Target, a DUF503 domain-containing protein from a Gammaproteobacteria bacterium: MNTEELDQRREGARLIMDRCRRLARKFDVALKSVEWKENLEDEHSVFTLVVNIESDSAEIQLAESELRAYCAGKTTQGTDAKLESALNKRY

Starting antibody Fv, numbered sequentially along each chain: VH: EVQLLESGGGLVQPGGSLRLSCAASGLTFSHYYMTWVRQAPGKGLEWVSGIEPLGGYIYYADSVKGRFTISRDNSKNTLYLQMNSLRAEDTAVYYCAKEDSLSGSFDYWGQGTLVTVSS VL: DIQMTQSPSSLSASVGDRVTITCRSSQGIRKTLAWYQQKPEKAPQSLIYAASNLQSGVPSRFSGSGSGTDFTLTISNLQPEDFATYYCQQTKSDSSTFGGGTKVEIK

Predicted complex (target, then binder):
Amino acid sequence: MNTEELDQRREGARLIMDRCRRLARKFDVALKSVEWKENLEDEHSVFTLVVNIESDSAEIQLAESELRAYCAGKTTQGTDAKLESALNKRY
Amino acid sequence: EVQLLESGGGLVQPGGSLRLSCAASGLTFSHYYMTWVRQAPGKGLEWVSGIEPLGGYIYYADSVKGRFTISRDNSKNTLYLQMNSLRAEDTAVYYCAKEDSLSGSFDYWGQGTLVTVSS
Amino acid sequence: DIQMTQSPSSLSASVGDRVTITCRSSQGIRKTLAWYQQKPEKAPQSLIYAASNLQSGVPSRFSGSGSGTDFTLTISNLQPEDFATYYCQQTKSDSSTFGGGTKVEIK
Repeated sequence: MNTEELDQRREGARLIMDRCRRLARKFDVALKSVEWKENLEDEHSVFTLVVNIESDSAEIQLAESELRAYCAGKTTQGTDAKLESALNKRY
Repeated sequence: EVQLLESGGGLVQPGGSLRLSCAASGLTFSHYYMTWVRQAPGKGLEWVSGIEPLGGYIYYADSVKGRFTISRDNSKNTLYLQMNSLRAEDTAVYYCAKEDSLSGSFDYWGQGTLVTVSS
Repeated sequence: DIQMTQSPSSLSASVGDRVTITCRSSQGIRKTLAWYQQKPEKAPQSLIYAASNLQSGVPSRFSGSGSGTDFTLTISNLQPEDFATYYCQQTKSDSSTFGGGTKVEIK
């Protein structure tokens, strides 16, 4: 894996976490934390985002290519839908 | 140090057009939601428009929908506001601002650029 | 849109006074509220984020409180540099909105 692809993964991961925080504010969800289960520098085809809400938690799985696509502004609607589902399931 | 610098303001007739720019430095521009806020002379602050880091989601105040277009060029660290069909009530100082990723508050503001719409 | 109603629209105070400015939202916003200070001919500056957290460099005589729909900015021991206009802002929705402002003037 080259440096450019790893940088895209890191940036996509950061943008996804920020999007989750923004959606939590919008939907009035008491988000405690959002974090990646795996080390983003490790070799994985799938990464797990852990969404911790005051009352519960949810995990969503995102393909490594999905993180890089998010950094490029592509397929973000699908990723955002997973984030919304994770935030909404908590009632 | 974070700096935001607006430009492109001036005098324009009703029905005219103007394009504002906001040059950003001292930050990784592509990480942040960016916003335009205006203030009519002697009046309060009015949120105008916002744009997500990658330009996918764009939001407008009802008062400017269909007339104003926000955009960004992350390769130039620059935010834009294209203003068309200008009206006298669009006369204001226009500020660009950076949204804080955690709180959603606007933690850095430019100095503003004056737009005057007058016959 | 979430409407922000700020009161009073203006007030007069003396150096050393304790002043209180209120902000009310048209619907619940939990703690997604910010406060700004604006001096004449200047851009606004962030004072408080998330209802009660002071921005870096803001003196401790400023404090924010509230949650839900009712929020308060308090300035203890008012100083000459605090005579300015103050705005609240809801940061919940994508279409953010400001209160109408409170001008704090010297008595």

All structures and binding effects here are computed predictions, not measurements.

Variant 1 is light-chain R30Y+T32R. In the starting design, the initial reference, R30 rests against target D28 and A30, and T32 against target R25. With these mutations in place, the antibody is predicted to bind worse, and both are dropped. No reliable pose emerges, though an arginine at position 32 may be repelled by target R25.

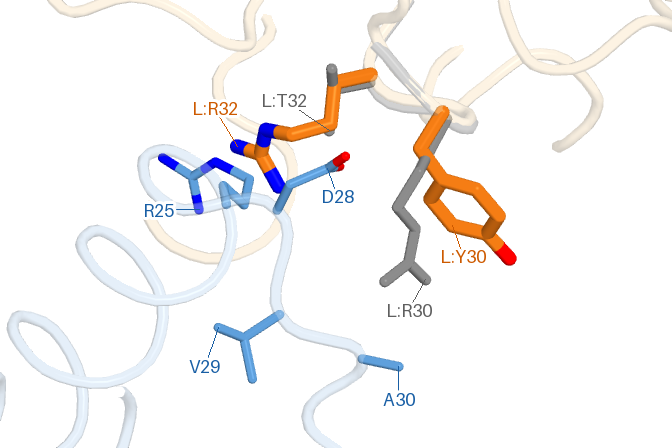
Light-chain R30Y+T32R overlaid on the reference pose, with old side chains gray, new ones orange and target R25, D28, V29 and A30 blue. These views use one predicted model apiece and draw its polar contacts as dashes; a bond that most other predictions lack is treated as absent in the text.

Variant 2 is heavy-chain Y57R, in CDR-H2. The tyrosine lies against target R19 and hydrogen-bonds to target D80. Predicted affinity goes up, and this becomes the reference. The arginine forms a salt bridge with D80, which may outweigh the cost of lying beside the positive R19. Elsewhere, light-chain D94 loses its packing against target K26 but keeps the salt bridge.

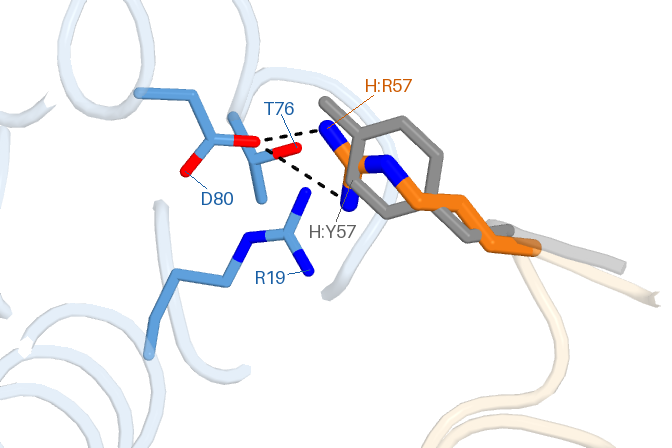
Heavy-chain Y57R with target R19, T76 and D80.

Variant 3 is heavy-chain P53A, at a proline that only grazes target L15. In the model it looks like neither a better nor a worse binder than the reference, so P53 stays. Alanine grazes L15 too, suggesting that the ring adds little. Target R19 trades a hydrogen bond with heavy-chain Y33 for a salt bridge with heavy-chain E52.

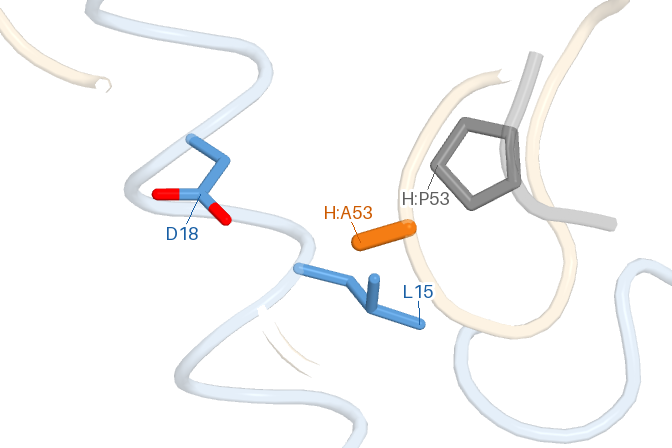
Heavy-chain P53A with target L15 and D18.

Variant 4 is heavy-chain Y33P + light-chain D94W. Y33 hydrogen-bonds to target R19 and leans on target R22, while D94, in CDR-L3, makes salt bridges with target R22 and K26. Where these mutations are made, computed affinity falls steeply, and the reference stands. The model cannot place this variant with confidence. Tryptophan cannot supply the lost charge pairs, and proline may distort CDR-H1, so either could be responsible.

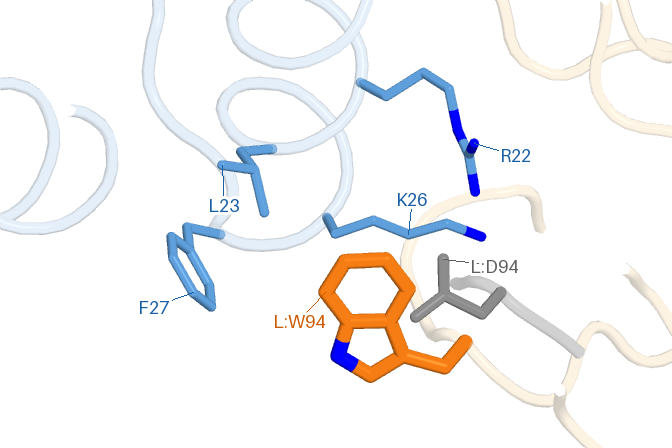
Light-chain D94W with target R22, L23, K26 and F27.

Variant 5 is heavy-chain S101D+L102D + light-chain D94R. In CDR-H3, S101 brushes target D18, R21 and R25, while L102 rests on R21 and hydrogen-bonds to R25 through its backbone. D94 pairs with target R22 and K26. With this set in place, the antibody is expected to bind far worse, and nothing is kept. There is no dependable pose, but reversing the charge at position 94, beside basic target residues, is a plausible cause.

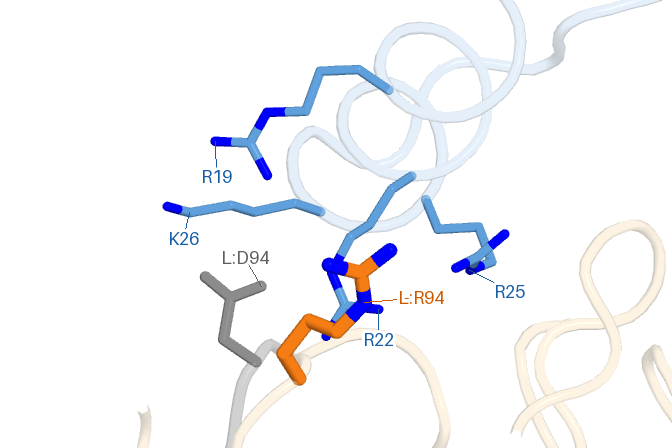
Light-chain D94R overlaid on the reference pose, with target R19, R22, R25 and K26.

Variant 6 is heavy-chain R57N+E99I + light-chain D94Y. Each old residue makes salt bridges to the target: R57 with D80, E99 with R22 and R25, and D94 with R22 and K26. Predicted affinity goes down sharply, leaving the reference unchanged. The binding geometry is uncertain. Neutral replacements cannot preserve those salt bridges, which probably explains the loss, though their shares cannot be separated.

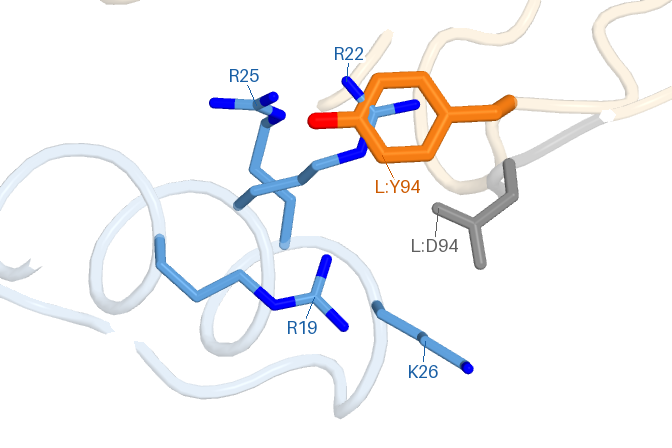
Light-chain D94Y overlaid on the reference pose, with target R19, R22, R25 and K26.

Variant 7 is light-chain T32N+T91V. T32 sits against target R25, and the backbone of T91 hydrogen-bonds to the same arginine. The variant looks like a better binder in the model and becomes the reference. N32 keeps the packing and adds a hydrogen bond to the backbone of R25, while V91 retains the bond its own backbone makes. The added bond may account for the gain, but neither mutation is tested alone.

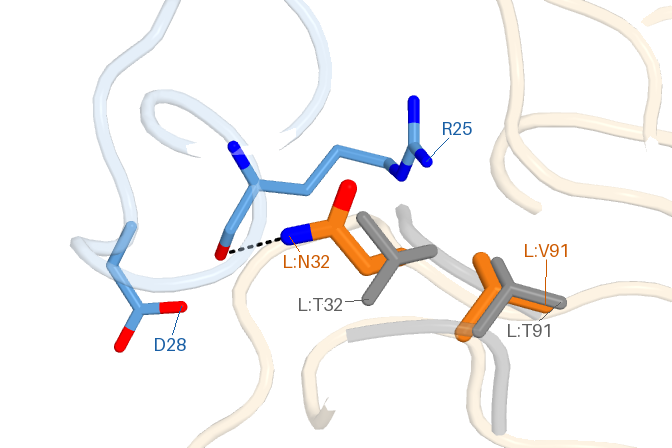
Light-chain T32N+T91V with target R25 and D28.

Variant 8 is heavy-chain L54I + light-chain N32G+K92A. L54 contacts target L15 and C71, and N32 holds target R25. K92 lies along target K26 and D28, hydrogen-bonding to the backbone of the first and forming a salt bridge with the second. With these substitutions, modelled affinity drops a long way, and all are discarded. No trustworthy pose is found. Trimming K92 and N32 plausibly removes much of the light chain's hold on this stretch of the target.

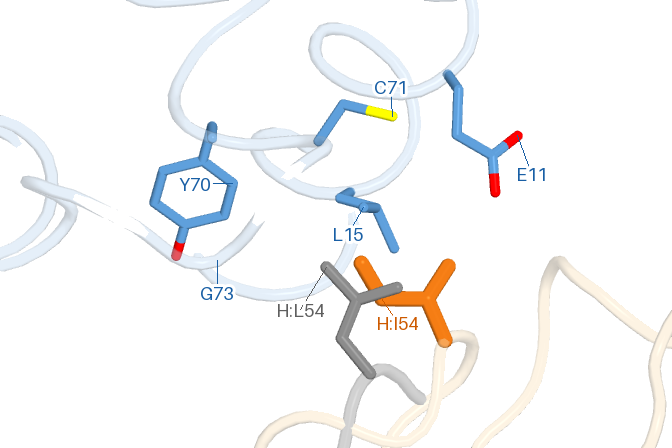
Heavy-chain L54I with target E11, L15, Y70, C71 and G73.

Variant 9 is heavy-chain H31F + light-chain K92N. H31, in CDR-H1, hydrogen-bonds to target E11 and R14, and K92 engages target K26 and D28. With this pair in place, the antibody is predicted to bind far worse, so the reference holds. F31 touches E11 and R14 without hydrogen bonds, and N92 makes only a backbone-to-backbone bond with K26. Heavy-chain E52 gains a salt bridge to target R19, apparently too little to offset the polar contacts lost at both sites.

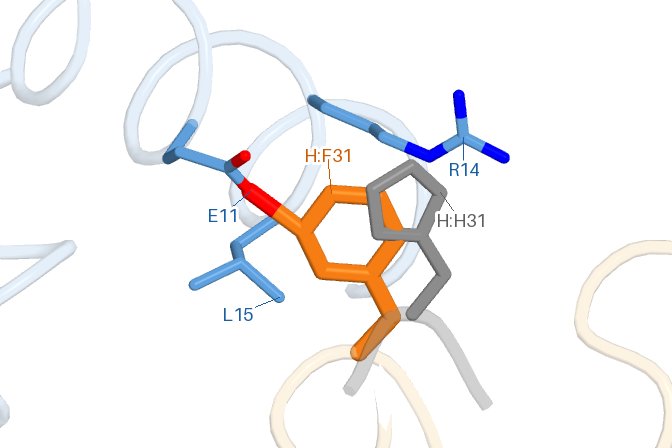
Heavy-chain H31F with target E11, R14 and L15.

Variant 10 is heavy-chain H31R+G56N + light-chain S95V. H31 bonds to target E11 and R14, whereas G56 and S95 have no consistent contact with the target. Predicted affinity rises, and the whole set enters the reference. R31 forms a salt bridge with E11, although it also sits near the positive R14. N56 hydrogen-bonds to target T76, heavy-chain E52 pairs with target R19, and V95 still finds no steady partner. The new heavy-chain polar contacts are the likeliest source of the gain.

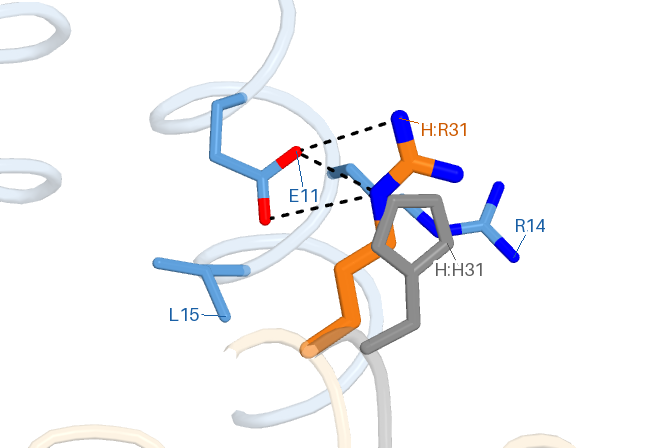
Heavy-chain H31R with target E11, R14 and L15.

Variant 11 is heavy-chain Y33V+L102E. Y33 hydrogen-bonds to target R19 and leans on target R22, and L102 rests on target R21. Where these mutations are made, computed affinity climbs, giving a new reference. E102 keeps the packing on R21, adds a salt bridge to it and bonds through its backbone to target R25. V33 gives up the R19 bond but still touches R22. Elsewhere in the heavy chain, E52 pairs with R22, L54 reaches target Y70, and the S101 backbone bonds to R25. Glutamate seems to suit this arginine-rich helix, and the smaller valine may let neighboring residues settle closer.

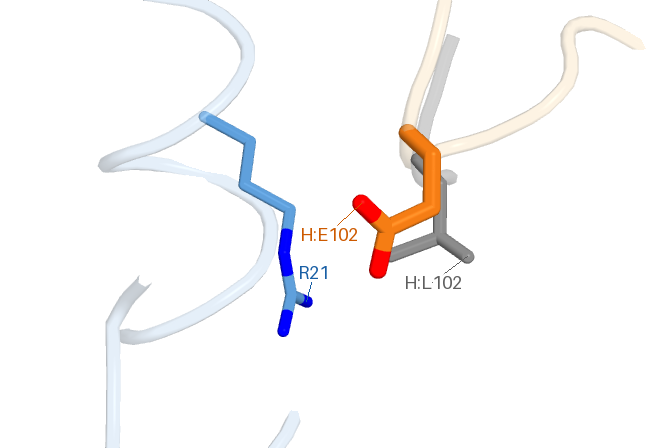
Heavy-chain L102E with target R21.

Variant 12 is heavy-chain R57Y, restoring the starting residue where arginine lies beside target R19 and pairs with target D80. With tyrosine back, the antibody is expected to bind about as well, and R57 stays. Y57 again contacts R19 and hydrogen-bonds to D80. Arginine's earlier advantage thus seems to depend on the surrounding design, and the contacts do not show why.

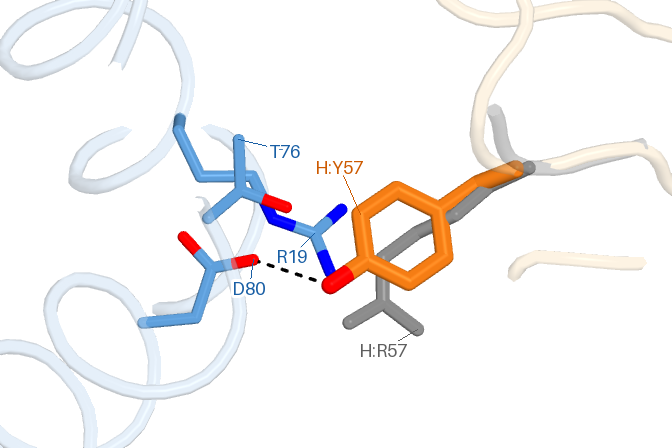
Heavy-chain R57Y with target R19, T76 and D80.

Variant 13 is heavy-chain S30D+R57G+S101K. S30 skims target E11 and L15, R57 engages target R19 and D80, and S101 sits against target D18 with its backbone bonded to target R25. Predicted affinity goes down heavily, and the set is dropped. G57 has no lasting contact, D30 only grazes target R14, and K101 only grazes R25. Heavy-chain P53 and E102 lose their packing against target L15 and R21, and heavy-chain N56 loses its bond to target T76. Removing the side chain at 57 while adding a long, positive one near the target's arginines may loosen both CDR-H2 and CDR-H3.

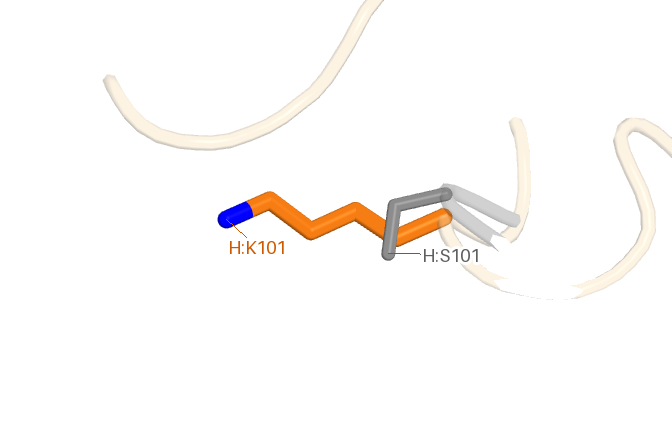
Heavy-chain S101K, with the reference overlaid on the variant's pose and no target residue near enough to draw.

Variant 14 is light-chain K92Y. The lysine lies along target K26 and D28, bonding to the K26 backbone and pairing with the D28 carboxylate. In the model this looks like a much worse binder than the reference, so K92 stays. Tyrosine keeps only the packing against D28. Light-chain R30 picks up a salt bridge to D28, but heavy-chain L54, S101 and E102 lose contacts with target L15, D18 and R25, respectively. This single mutation suggests that the lysine's polar contacts help seat the whole antibody.

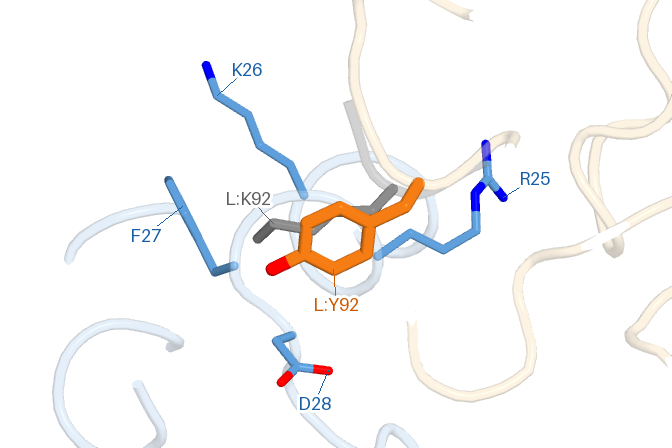
Light-chain K92Y with target R25, K26, F27 and D28.

Variant 15 is heavy-chain G104H + light-chain D94K. G104 lightly touches target R25, and D94 makes salt bridges with target R22 and K26. With these changes, modelled affinity plunges, and neither is kept. The model settles on no convincing pose. Lysine at 94 probably meets repulsion from the aspartate's former partners, and histidine may crowd the space beside R25.

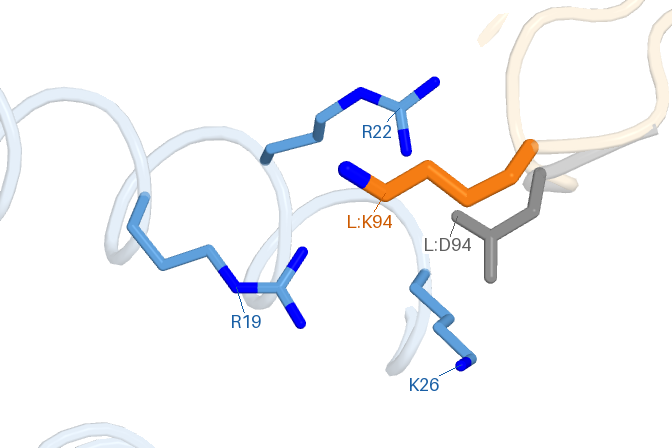
Light-chain D94K overlaid on the reference pose, with target R19, R22 and K26.

Variant 16 is heavy-chain L54I+S101P + light-chain N32G. L54 nestles against target L15, Y70 and C71, S101 contacts target D18 and R25, and N32 also rests on R25. With these in place, the antibody is predicted to bind about the same, and the reference is retained. I54 shifts to target G73, P101 keeps the serine's contacts, G32 has no steady contact, and heavy-chain V33 leaves target R22. The contacts do not explain why these losses cost so little. Since L54I and N32G also appear in variant 8, K92A becomes the main suspect there, although the backgrounds differ.

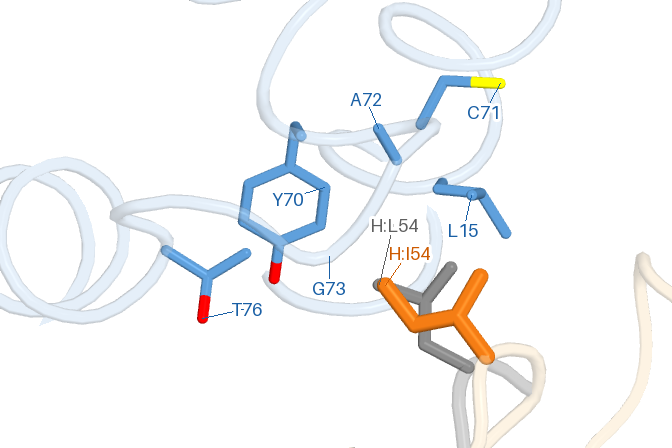
Heavy-chain L54I with target L15, Y70, C71, A72, G73 and T76.

The best design overall is variant 11, which has a confidently modelled interface and is predicted to bind far better than the start. It carries heavy-chain H31R+Y33V+G56N+Y57R+L102E and light-chain T32N+T91V+S95V.

Its sequence: VH: EVQLLESGGGLVQPGGSLRLSCAASGLTFSRYVMTWVRQAPGKGLEWVSGIEPLGNRIYYADSVKGRFTISRDNSKNTLYLQMNSLRAEDTAVYYCAKEDSESGSFDYWGQGTLVTVSS VL: DIQMTQSPSSLSASVGDRVTITCRSSQGIRKNLAWYQQKPEKAPQSLIYAASNLQSGVPSRFSGSGSGTDFTLTISNLQPEDFATYYCQQVKSDVSTFGGGTKVEIK

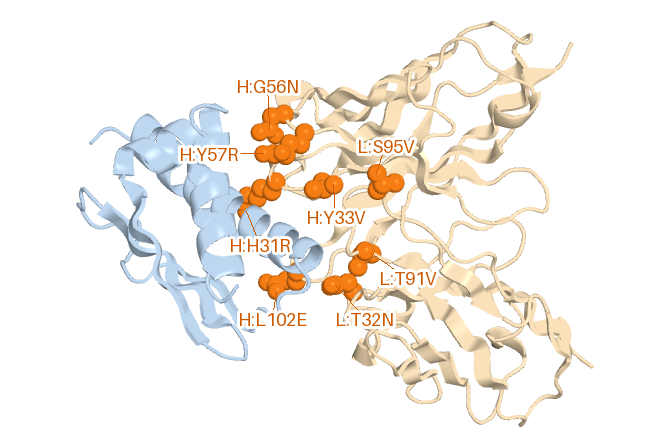
The whole final complex, with the target pale blue, the antibody pale orange and side chains that differ from the start as orange spheres.

Taken together, the predictions favor acidic side chains facing the target's basic helix. Heavy-chain E52 pairs with target R19 and R22, heavy-chain E99 with R22 and R25, heavy-chain E102 with R21, and light-chain D94 with R22 and K26. Where the target turns acidic at D28, they favor lysine at light-chain 92. Every variant replacing light-chain K92 or D94 fares far worse, although only K92 is tested alone.

Around this core, the favored design offers polar partners: heavy-chain R31 near target E11 and R14, heavy-chain N56 for target T76, and a hydrogen-bond donor at heavy-chain 57 for target D80, where arginine and tyrosine end up about equal. The R31 salt bridge to E11 is absent from the final model, so it deserves less weight. Heavy-chain L54 covers the target's L15, Y70 and C71 patch, and light-chain N32 rests on target R25. These positions, like heavy-chain 53 and 101, tolerate some change.

The predictions argue against trading the central salt bridges for neutral or aromatic side chains. They also disfavor combinations that put positive charge at light-chain 32 or 94 or at heavy-chain 101, next to the target's own arginines and lysine.